# An antibody interface with a DUF4325 domain

The target is a DUF4325 domain-containing protein from Pseudomonadota.

Target sequence: MNSQQPKDKQLSVADDFSPFPAGRFHDDGEFNGTRFREDFLVPALQALEPAGHLIVTFEGVAGLGSSFLDEAFGGLVRVDGYSKERLDECLEISAGADHELDDFVELALRYIQRAAEG

Starting antibody Fv (heavy chain H:, light chain L:, each numbered sequentially): VH: EVQLLESGGGVVQPGGSLRLSCAASGFVFPLFNMNWVRQAPGRGLEWVSAINHDGSRTYYADSVKGRFTISRDNSKNTLYLQMNSLRAEDTAVYYCAKGRGGSEDGYIPADFKYWGQGTLVTVSS VL: DIVMTQSPLSLPVTPGEPASISCRSSQSLLASDGYNYLDWYLQKPGQSPQLLIYLAFVRASGVPDRFSGSGSGTDFTLKISRVEAEDVGVYYCMQSIQSTPTFGQGTRLEIK

Predicted structure:
Amino acid sequence: MNSQQPKDKQLSVADDFSPFPAGRFHDDGEFNGTRFREDFLVPALQALEPAGHLIVTFEGVAGLGSSFLDEAFGGLVRVDGYSKERLDECLEISAGADHELDDFVELALRYIQRAAEG
Amino acid sequence: EVQLLESGGGVVQPGGSLRLSCAASGFVFPLFNMNWVRQAPGRGLEWVSAINHDGSRTYYADSVKGRFTISRDNSKNTLYLQMNSLRAEDTAVYYCAKGRGGSEDGYIPADFKYWGQGTLVTVSS
Amino acid sequence: DIVMTQSPLSLPVTPGEPASISCRSSQSLLASDGYNYLDWYLQKPGQSPQLLIYLAFVRASGVPDRFSGSGSGTDFTLKISRVEAEDVGVYYCMQSIQSTPTFGQGTRLEIK
């Protein structure tokens, strides 16, 4: 699901949230994984049109900690009840043109898978 | 792709009114603060007004307070600027600009990554 | 309101040479979170403005790495390491520390 379509919605971690996201919970700083999930990811997923995709880009971030990624993306399954199958249908995570960020994309996807396993 | 498209500009006499619209697409509009920025011909940029993601808070430059009203319709993904009591110095291209995501803690003017093409407002007698 | 003052107002540059633009604010832009809320924008001829730098030093996604921002408090600098023809336009700084942001007056960068 790497193509853009008219129903797709864009969300940039760096430009829409913070280029320095960090931490898991609200006490870890303003730009933490819980805030990103609750204020951006879940509402954006709920607002999708049928067959639409949410495209989340990591392009422009200085770095992404494992706690941030696990809480933001793994939390979609653990806390908000999304199935991995639904997320596979409607969520795309991208490094954009910055291939140095590919490992963070893979890690986010791994946290979704791990949360779905249990 | 993110798109912002302004409309509603035109020629009006001093003291008149216009309503500008900005149609938004490519992002989840109700999550984001939105702004109007203007540029008089041959001049620099001037921030005009902002509204937070759910419309509960609005902010205005001193030059337009009491005359302009910003609003949004999140069900239509549309930002508005009602301009009353227009003056010659309001002549400008008006841009719609997307801010950062809103928060329950209030509005922080965000970095304007995405801009519309602008709509021209001319106030002349 | 916070007054933003840019210098120079006009900056002719030979292609391939560096360029530097200064922006000063009448009040500190350093917030309690440790970040300076200062943006840089470029408006190319006939186009809408585009964001180059935010938080004083962070390049917006898609902006070439020849652009860099620095500074803190009240003094900020935008640098272009090697000016290209596509960099022609007017550069604006803007403070975003207040709910009422204000722009500098602009710096026109031209190729000689």
């Amino acid at each position: 699901m790497n193509s853009q379509q008219p129903k797709d919605k864009q969300l940039s971690v760096a430009d829409d949230f913070s280029p320095f996201p960090a931490g898991r919970f609200h006490d870890d700083g303003e730009f933490n994984g819980t805030r990103f999930r609750e204020d951006f990811l879940v509402p954006a997923l709920q607002a999708l049109e049928p067959a639409g995709h949410l495209i989340v880009t990591f392009e422009g971030v200085a770095g992404l900690g494992s706690s941030f990624l696990d809480e933001a993306f793994g939390g979609l399954v653990r806390v908000d009840g999304y199935s991995k199958e639904r997320l596979d249908e409607c969520l795309e995570i991208s490094a954009g043109a910055d291939h140095e960020l590919d490992d963070f994309v893979e890690l986010a996807l791994r946290y979704i898978q791990r949360a779905a396993e249990g | 792709e993110v798109q912002l498209l302004e409309s509603g500009g035109g020629v009006v006499q001093p003291g008149g009114s216009l309503r500008l619209s900005c149609a938004a697409s490519g992002f989840v509009f109700p999550l984001f603060n939105m702004n109007w920025v203007r540029q008089a011909p041959g001049r620099g940029l001037e921030w005009v007004s902002a509204i937070n993601h759910d419309g509960s808070r609005t902010y205005y430059a001193d030059s337009v307070k009491g005359r302009f009203t910003i609003s949004r319709d999140n069900s239509k993904n549309t930002l508005y600027l009602q301009m009353n009591s227009l003056r010659a110095e309001d002549t400008a291209v008006y841009y719609c600009a997307k801010g950062r995501g809103g928060s329950e803690d209030g509005y922080i003017p965000a970095d304007f990554k995405y801009w519309g093409q602008g709509t021209l407002v001319t106030v002349s007698s | 309101d916070i007054v933003m003052t840019q210098s120079p107002l006009s900056l002719p540059v030979t292609p391939g040479e560096p360029a530097s633009i200064s922006c000063r604010s009448s009040q500190s832009l350093l917030a309690s979170d440790g970040y300076n809320y200062l943006d840089w924008y470029l408006q190319k001829p006939g186009q809408s403005p585009q964001l180059l730098i935010y938080l004083a030093f962070v390049r917006a996604s898609g902006v070439p790495d020849r652009f860099s921002g620095s500074g803190s408090g009240t003094d900020f600098t935008l640098k272009i390491s090697r000016v290209e023809a596509e960099d022609v336009g007017v550069y604006y700084c803007m403070q975003s520390i207040q709910s009422t942001p204000t722009f500098g007056q602009g710096t026109r960068l031209e190729i000689k």

Every structure and every effect on binding here is computed, a judgment from how a model rates the interface rather than a measurement.

## CDR-H1 and the helical face

Q: What does the replacement H:L31Y do to the starting design, our first baseline?

A: Predicted affinity decreases sharply. The leucine rests against F40, P43 and A44 on a target helix (target residues carry no prefix). With tyrosine, the model cannot place the antibody reliably. A longer, rigid ring with a polar tip may not fit this hydrophobic spot.

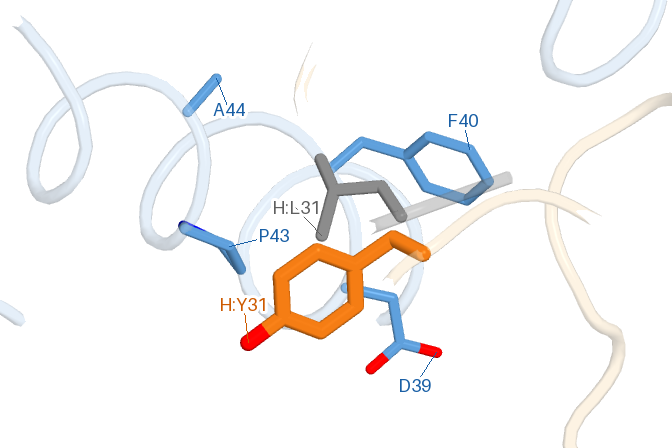
H:L31Y near D39, F40, P43 and A44, with the old side chain gray, the new one orange and the target's residues blue. Throughout, dashed lines are the polar contacts of just the one model drawn; only those that persist from model to model count as bonds in the text.

Q: How do the flanking replacements H:P30F + H:F32I fare?

A: Predicted binding is improved, and the pair joins the baseline. The proline has no consistent contact, whereas H:F30 lies against P43 and A47. H:I32 meets D16, as the phenylalanine does. Elsewhere, H:L31 lets go of P43 and A44, L:Y54 loses its hydrogen bond to the A14 backbone, and L:S61 gains one to E59. Covering more nonpolar helix surface is a plausible benefit, though neither replacement is tested alone.

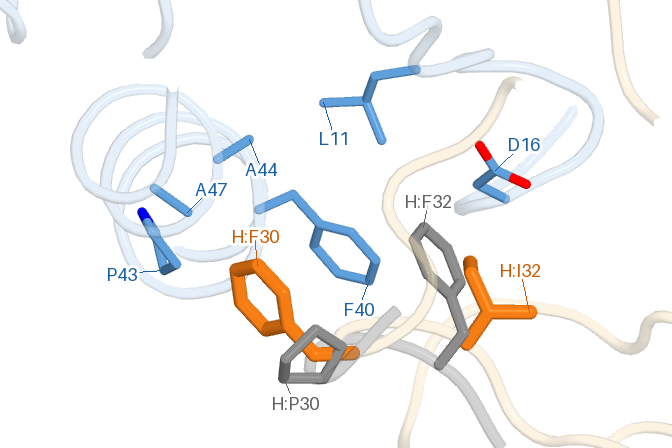
H:P30F + H:F32I beside L11, D16, F40, P43, A44 and A47.

## CDR-H3, the acidic loop and the helix

Q: What follows from H:K98Y + H:Y114H, at the two ends of CDR-H3?

A: The calculation strongly disfavors the pair and yields no dependable complex. In the baseline, H:K98 forms a salt bridge with D16, while H:Y114 only grazes D15. Tyrosine cannot supply the lysine's positive charge, which makes the missing bridge the likelier culprit.

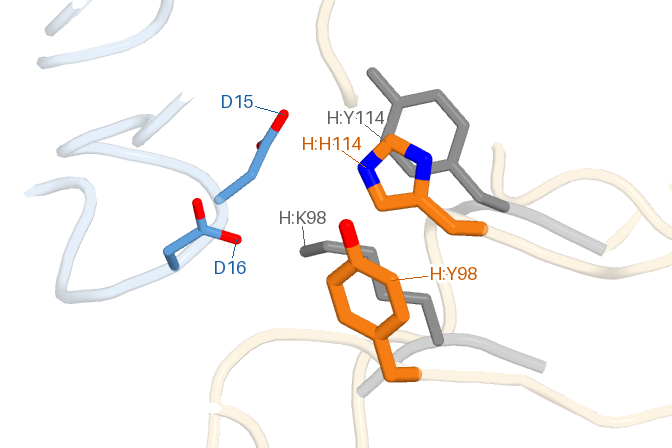
H:K98Y + H:Y114H with D15 and D16.

Q: And H:G101D + H:S103Y, farther into the loop?

A: Predicted binding is greatly reduced, and the binding mode becomes uncertain. H:G101 makes a backbone-to-backbone hydrogen bond with D16, and H:S103 just brushes R35. Aspartate could restrict the backbone shape that glycine allows while bringing negative charge to an acidic loop. The bulky tyrosine may contribute too.

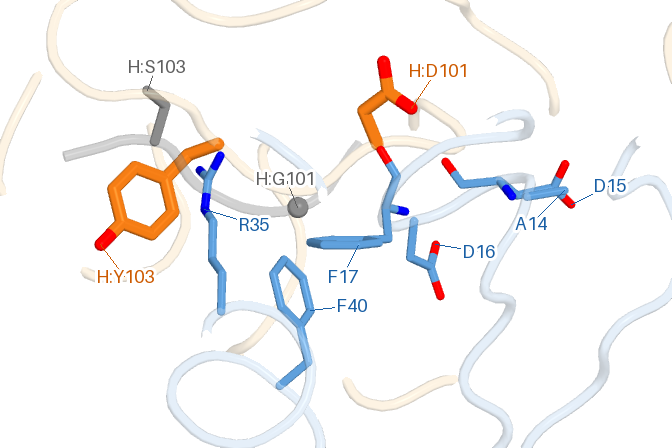
H:G101D + H:S103Y laid onto the earlier design's pose, with A14, D15, D16, F17, R35 and F40.

Q: What happens with H:G102R + L:Y37Q, in CDR-H3 and CDR-L1?

A: Predicted affinity increases, and both replacements are carried forward. The glycine hardly reaches R35 and F40. H:R102 packs against D39 and F40 and makes a hydrogen bond to R35 through its backbone. Arginine seems suited to this site, offering a long stem for the aromatic ring and a positive tip near an acid. L:S61 also settles against E59, while H:E104 comes near the like-charged E30. Neither L:Y37 nor L:Q37 holds a target contact, but an indirect contribution remains possible.

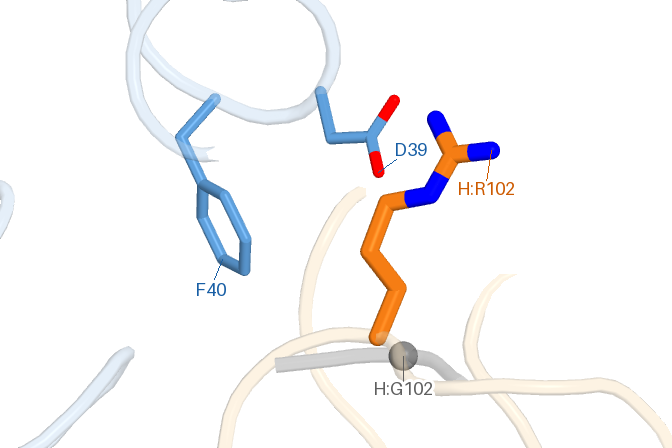
H:G102R beside D39 and F40.

## CDR-H1 and CDR-L2

Q: How does H:F30V + L:L55M compare with the baseline?

A: It is far inferior by the score, and the model finds no arrangement it trusts. H:F30 covers P43 and A47, and L:L55 sits against P19 and F20 in a target loop. Valine has much less reach than phenylalanine, and methionine is more flexible than leucine. Both keep the hydrophobic character, so size or shape probably matters in at least one patch.

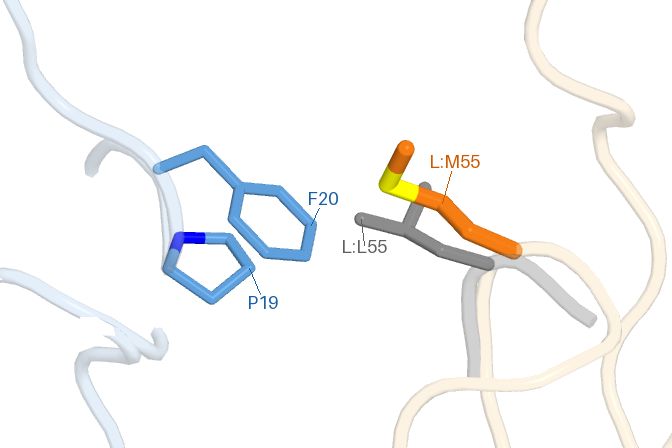
L:L55M laid onto the earlier design's pose, with P19 and F20.

Q: What about H:F27L + L:S61P in the same two loops?

A: Predicted affinity decreases steeply. Either residue at H:27 only skims K9 and Q10 on a target strand. L:P61 still touches E59 but lacks the hydroxyl for serine's hydrogen bond. Farther away, H:R100 gains contact with D15, but H:I32 leaves D16, H:G101 loses its backbone bond to D16, and H:R102 leaves D39. The pair appears to unsettle the heavy-chain loops.

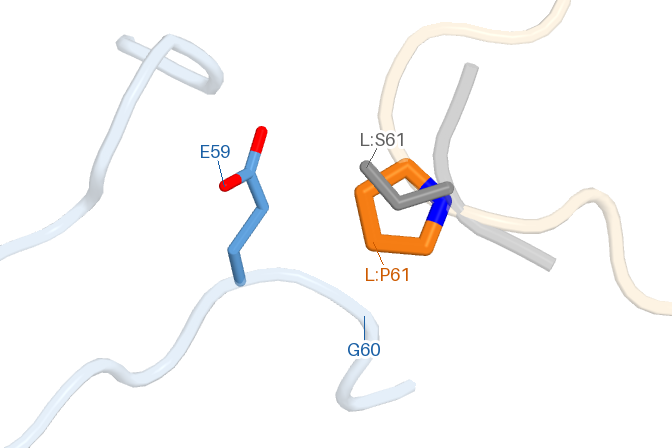
L:S61P next to E59 and G60.

## CDR-H3 and the light-chain loops

Q: What does the charge reversal H:D111R in CDR-H3 do?

A: Predicted binding is essentially unchanged, so the baseline stands. The aspartate has no lasting contact, and the arginine reaches only the fringe of A14, D15 and P19, without a salt bridge. H:V28 loses K9, L:L55 loses P19, and H:E104 moves away from E30. Placing a positive charge near an acid seems insufficient by itself.

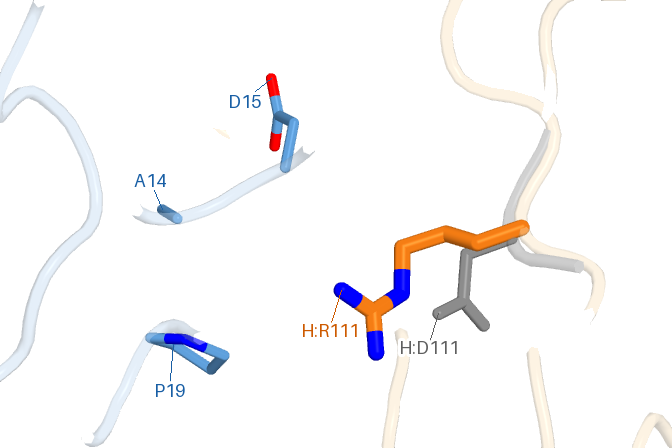
H:D111R near A14, D15 and P19.

Q: How does L:A60P in CDR-L2 fare?

A: It comes out about level by the score and is not kept. Neither alanine nor proline engages the target, although H:E104 again parts from E30. The loop apparently tolerates a more constrained backbone here.

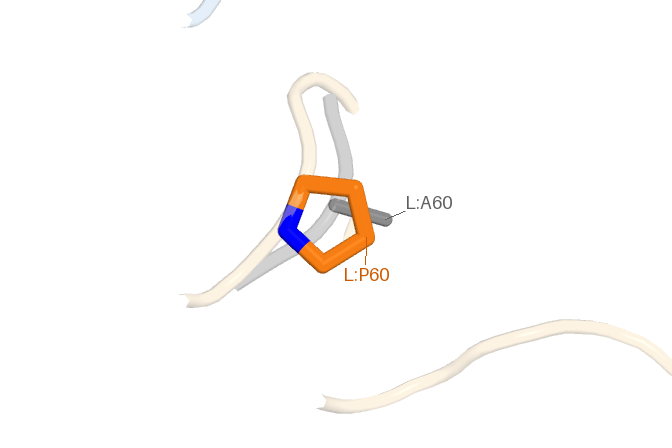
L:A60P, with no target residue close enough to be drawn.

Q: What comes of H:G101E + L:Y35Q?

A: Predicted binding is severely reduced, with no reliable placement of the antibody. Glutamate replaces the glycine that bonds to the D16 backbone, and glutamine removes a CDR-L1 ring that lies against F20. Both trials with an acid at H:101 fare badly, suggesting a need for glycine or an intolerance of negative charge, but each includes a second replacement.

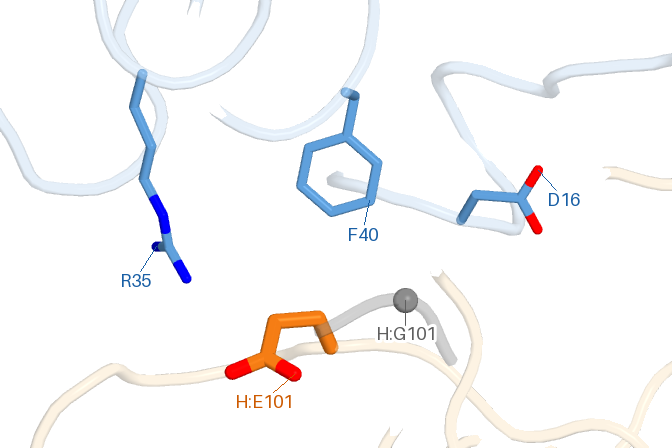
H:G101E with D16, R35 and F40.

Q: What is the effect of H:R102L + H:S103D?

A: The calculation heavily disfavors it. Leucine keeps the contact with F40, but arginine's contact with D39 and backbone bond to R35 are gone. H:D103 forms no salt bridge with R35 and loses even the serine's faint touch. Hydrophobic contact alone may not be enough at H:102, or the added acid may be unwelcome.

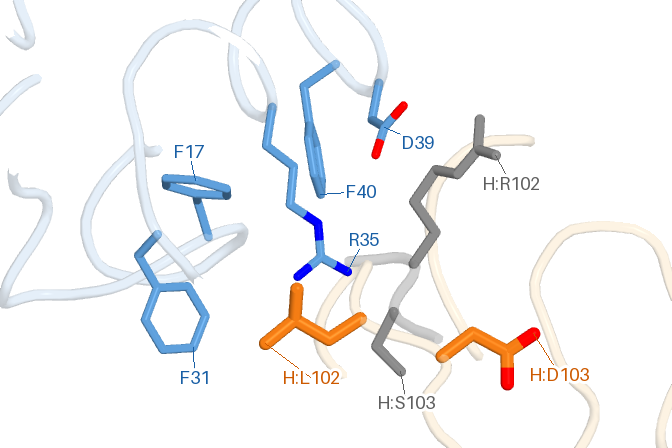
H:R102L + H:S103D among F17, F31, R35, D39 and F40.

Q: What does H:Y114W do at the end of CDR-H3?

A: Predicted affinity decreases. Tryptophan, like tyrosine, makes only glancing contact with D15, so the larger ring adds no grip. H:E104 also leaves the vicinity of E30. These contacts do not explain the decline.

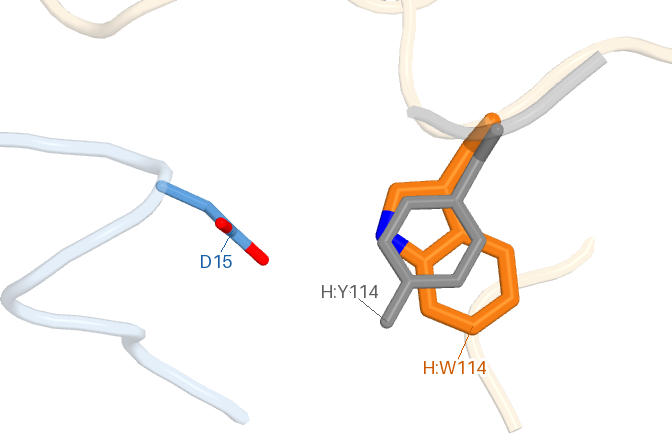
H:Y114W beside D15.

Q: How does H:I32L + L:D33Y, in CDR-H1 and CDR-L1, turn out?

A: The pair is inferior by the score. Leucine meets D16 just as isoleucine does. L:D33 sits near the like-charged E30, and tyrosine removes that pairing without making a contact of its own. H:E104 leaves E30 as well. Less repulsion would ordinarily help, so the cause is unclear, though the altered branching at H:32 is one candidate.

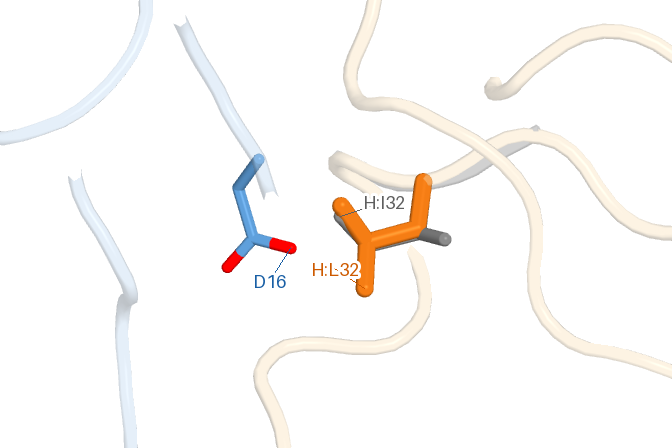
H:I32L against D16.

Q: What about H:R102H + L:V58R, in CDR-H3 and CDR-L2?

A: Predicted binding is reduced. Histidine keeps D39 and F40 but loses the backbone bond to R35, and it is usually uncharged. L:R58 stays on F20 and adds a hydrogen bond to the G60 backbone. Meanwhile H:K113 stops packing against D15, L:L55 leaves P19, and H:E104 leaves E30. Both trials that remove H:R102 fall behind, which fits a preference for arginine without isolating it.

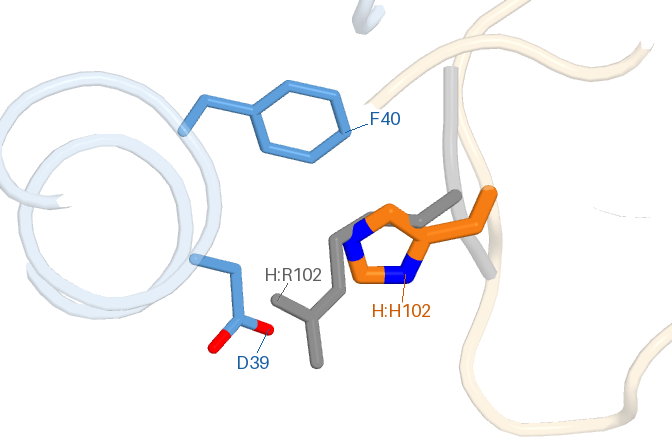
H:R102H beside D39 and F40.

Q: What happens with H:D105S in CDR-H3?

A: Predicted affinity increases, and the serine enters the baseline. H:D105 forms a salt bridge with R35 in the starting design, but by this stage it has no regular target contact, and neither does serine. Direct contacts therefore give no explanation. Shedding an unpaired negative charge may help against this acidic target.

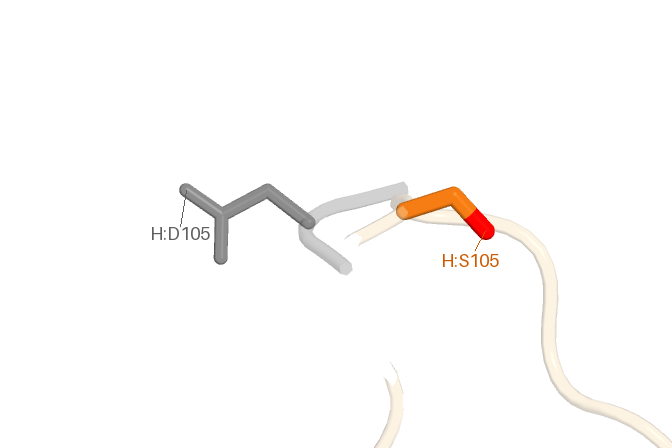
H:D105S, with no target residue near enough to be drawn.

## The borders of the acidic loop

Q: How does H:G99K + L:S61N, in CDR-H3 and CDR-L2, compare?

A: Predicted affinity decreases drastically, and no credible complex emerges. H:G99 lightly touches D16, and L:S61 rests against E59. Lysine's charge looks suitable for D16, but there may be no room for a side chain next to H:K98. The larger asparagine could also be responsible.

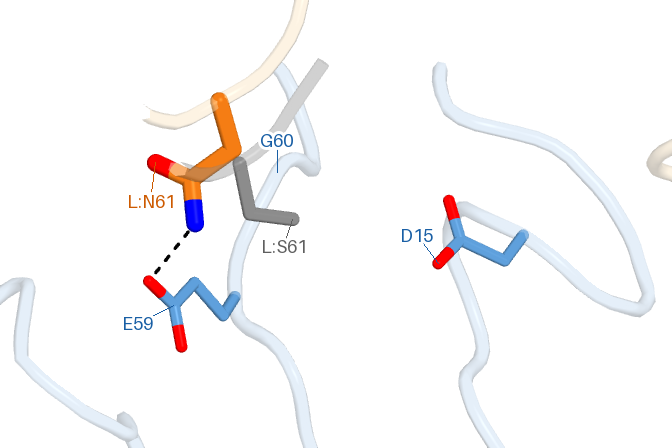
L:S61N near D15, E59 and G60.

Q: What does H:F27W in CDR-H1 do?

A: It is strongly disfavored by the calculation. Tryptophan, like phenylalanine, scarcely meets K9 and Q10. H:R100 gains contact with D15 and L:S61 a hydrogen bond to E59, but H:I32 and H:G101 lose their hold on D16, and H:R102 leaves D39. The same losses accompany H:F27L + L:S61P, and here H:27 changes alone. Phenylalanine therefore probably supports the shape of the binding loops.

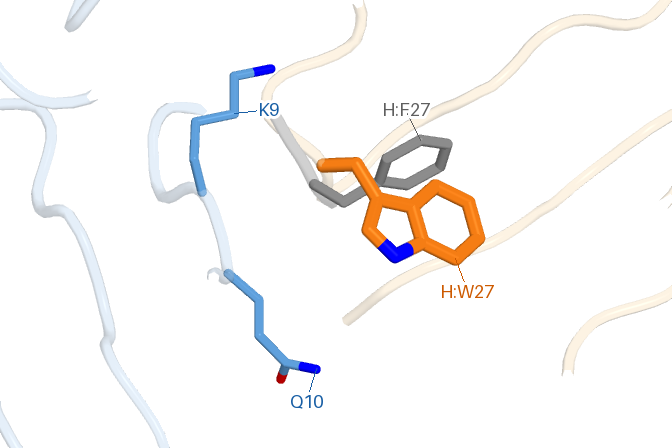
H:F27W beside K9 and Q10.

## What the target wants from a binder

The best design carries H:P30F + H:F32I + H:G102R + H:D105S + L:Y37Q. It is far superior to the start by the score, and its interface is modelled with confidence.

Final sequence: VH: EVQLLESGGGVVQPGGSLRLSCAASGFVFFLINMNWVRQAPGRGLEWVSAINHDGSRTYYADSVKGRFTISRDNSKNTLYLQMNSLRAEDTAVYYCAKGRGRSESGYIPADFKYWGQGTLVTVSS VL: DIVMTQSPLSLPVTPGEPASISCRSSQSLLASDGYNQLDWYLQKPGQSPQLLIYLAFVRASGVPDRFSGSGSGTDFTLKISRVEAEDVGVYYCMQSIQSTPTFGQGTRLEIK

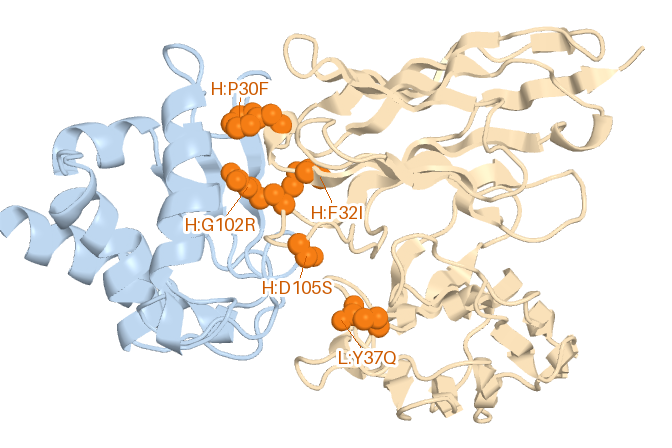
The whole final complex, with the target pale blue, the binder pale orange and the side chains that differ from the start as orange spheres.

On the target helix, the predictions favor well-fitted hydrophobic side chains: H:V28 on A44, H:F30 on P43 and A47, and H:L31 on F40. They also favor H:R102 against D39 and F40, while H:E104 pairs with R35 in the final model.

At the acidic loop, the favored design uses precisely placed positive charges, with H:K98 bridging to D16 and H:K113 to D15. H:I32 and the backbone of H:G101 also hold D16, and the backbone of H:G26 bonds to Q10 on the strand. The light chain covers the P19 and F20 patch with aromatic and branched residues, L:Y35, L:Y54, L:L55, L:F57 and L:V58, while the small L:S61 sits against E59.

The predictions argue against tyrosine at H:31, tryptophan at H:27 or H:114, and an unpaired acid at H:105. Less certainly, because the evidence comes from paired replacements, they favor keeping H:F27, H:K98 and the glycines at H:99 and H:101. Even a residue that hardly touches the target can be worth preserving when it appears to hold the binding loops in place.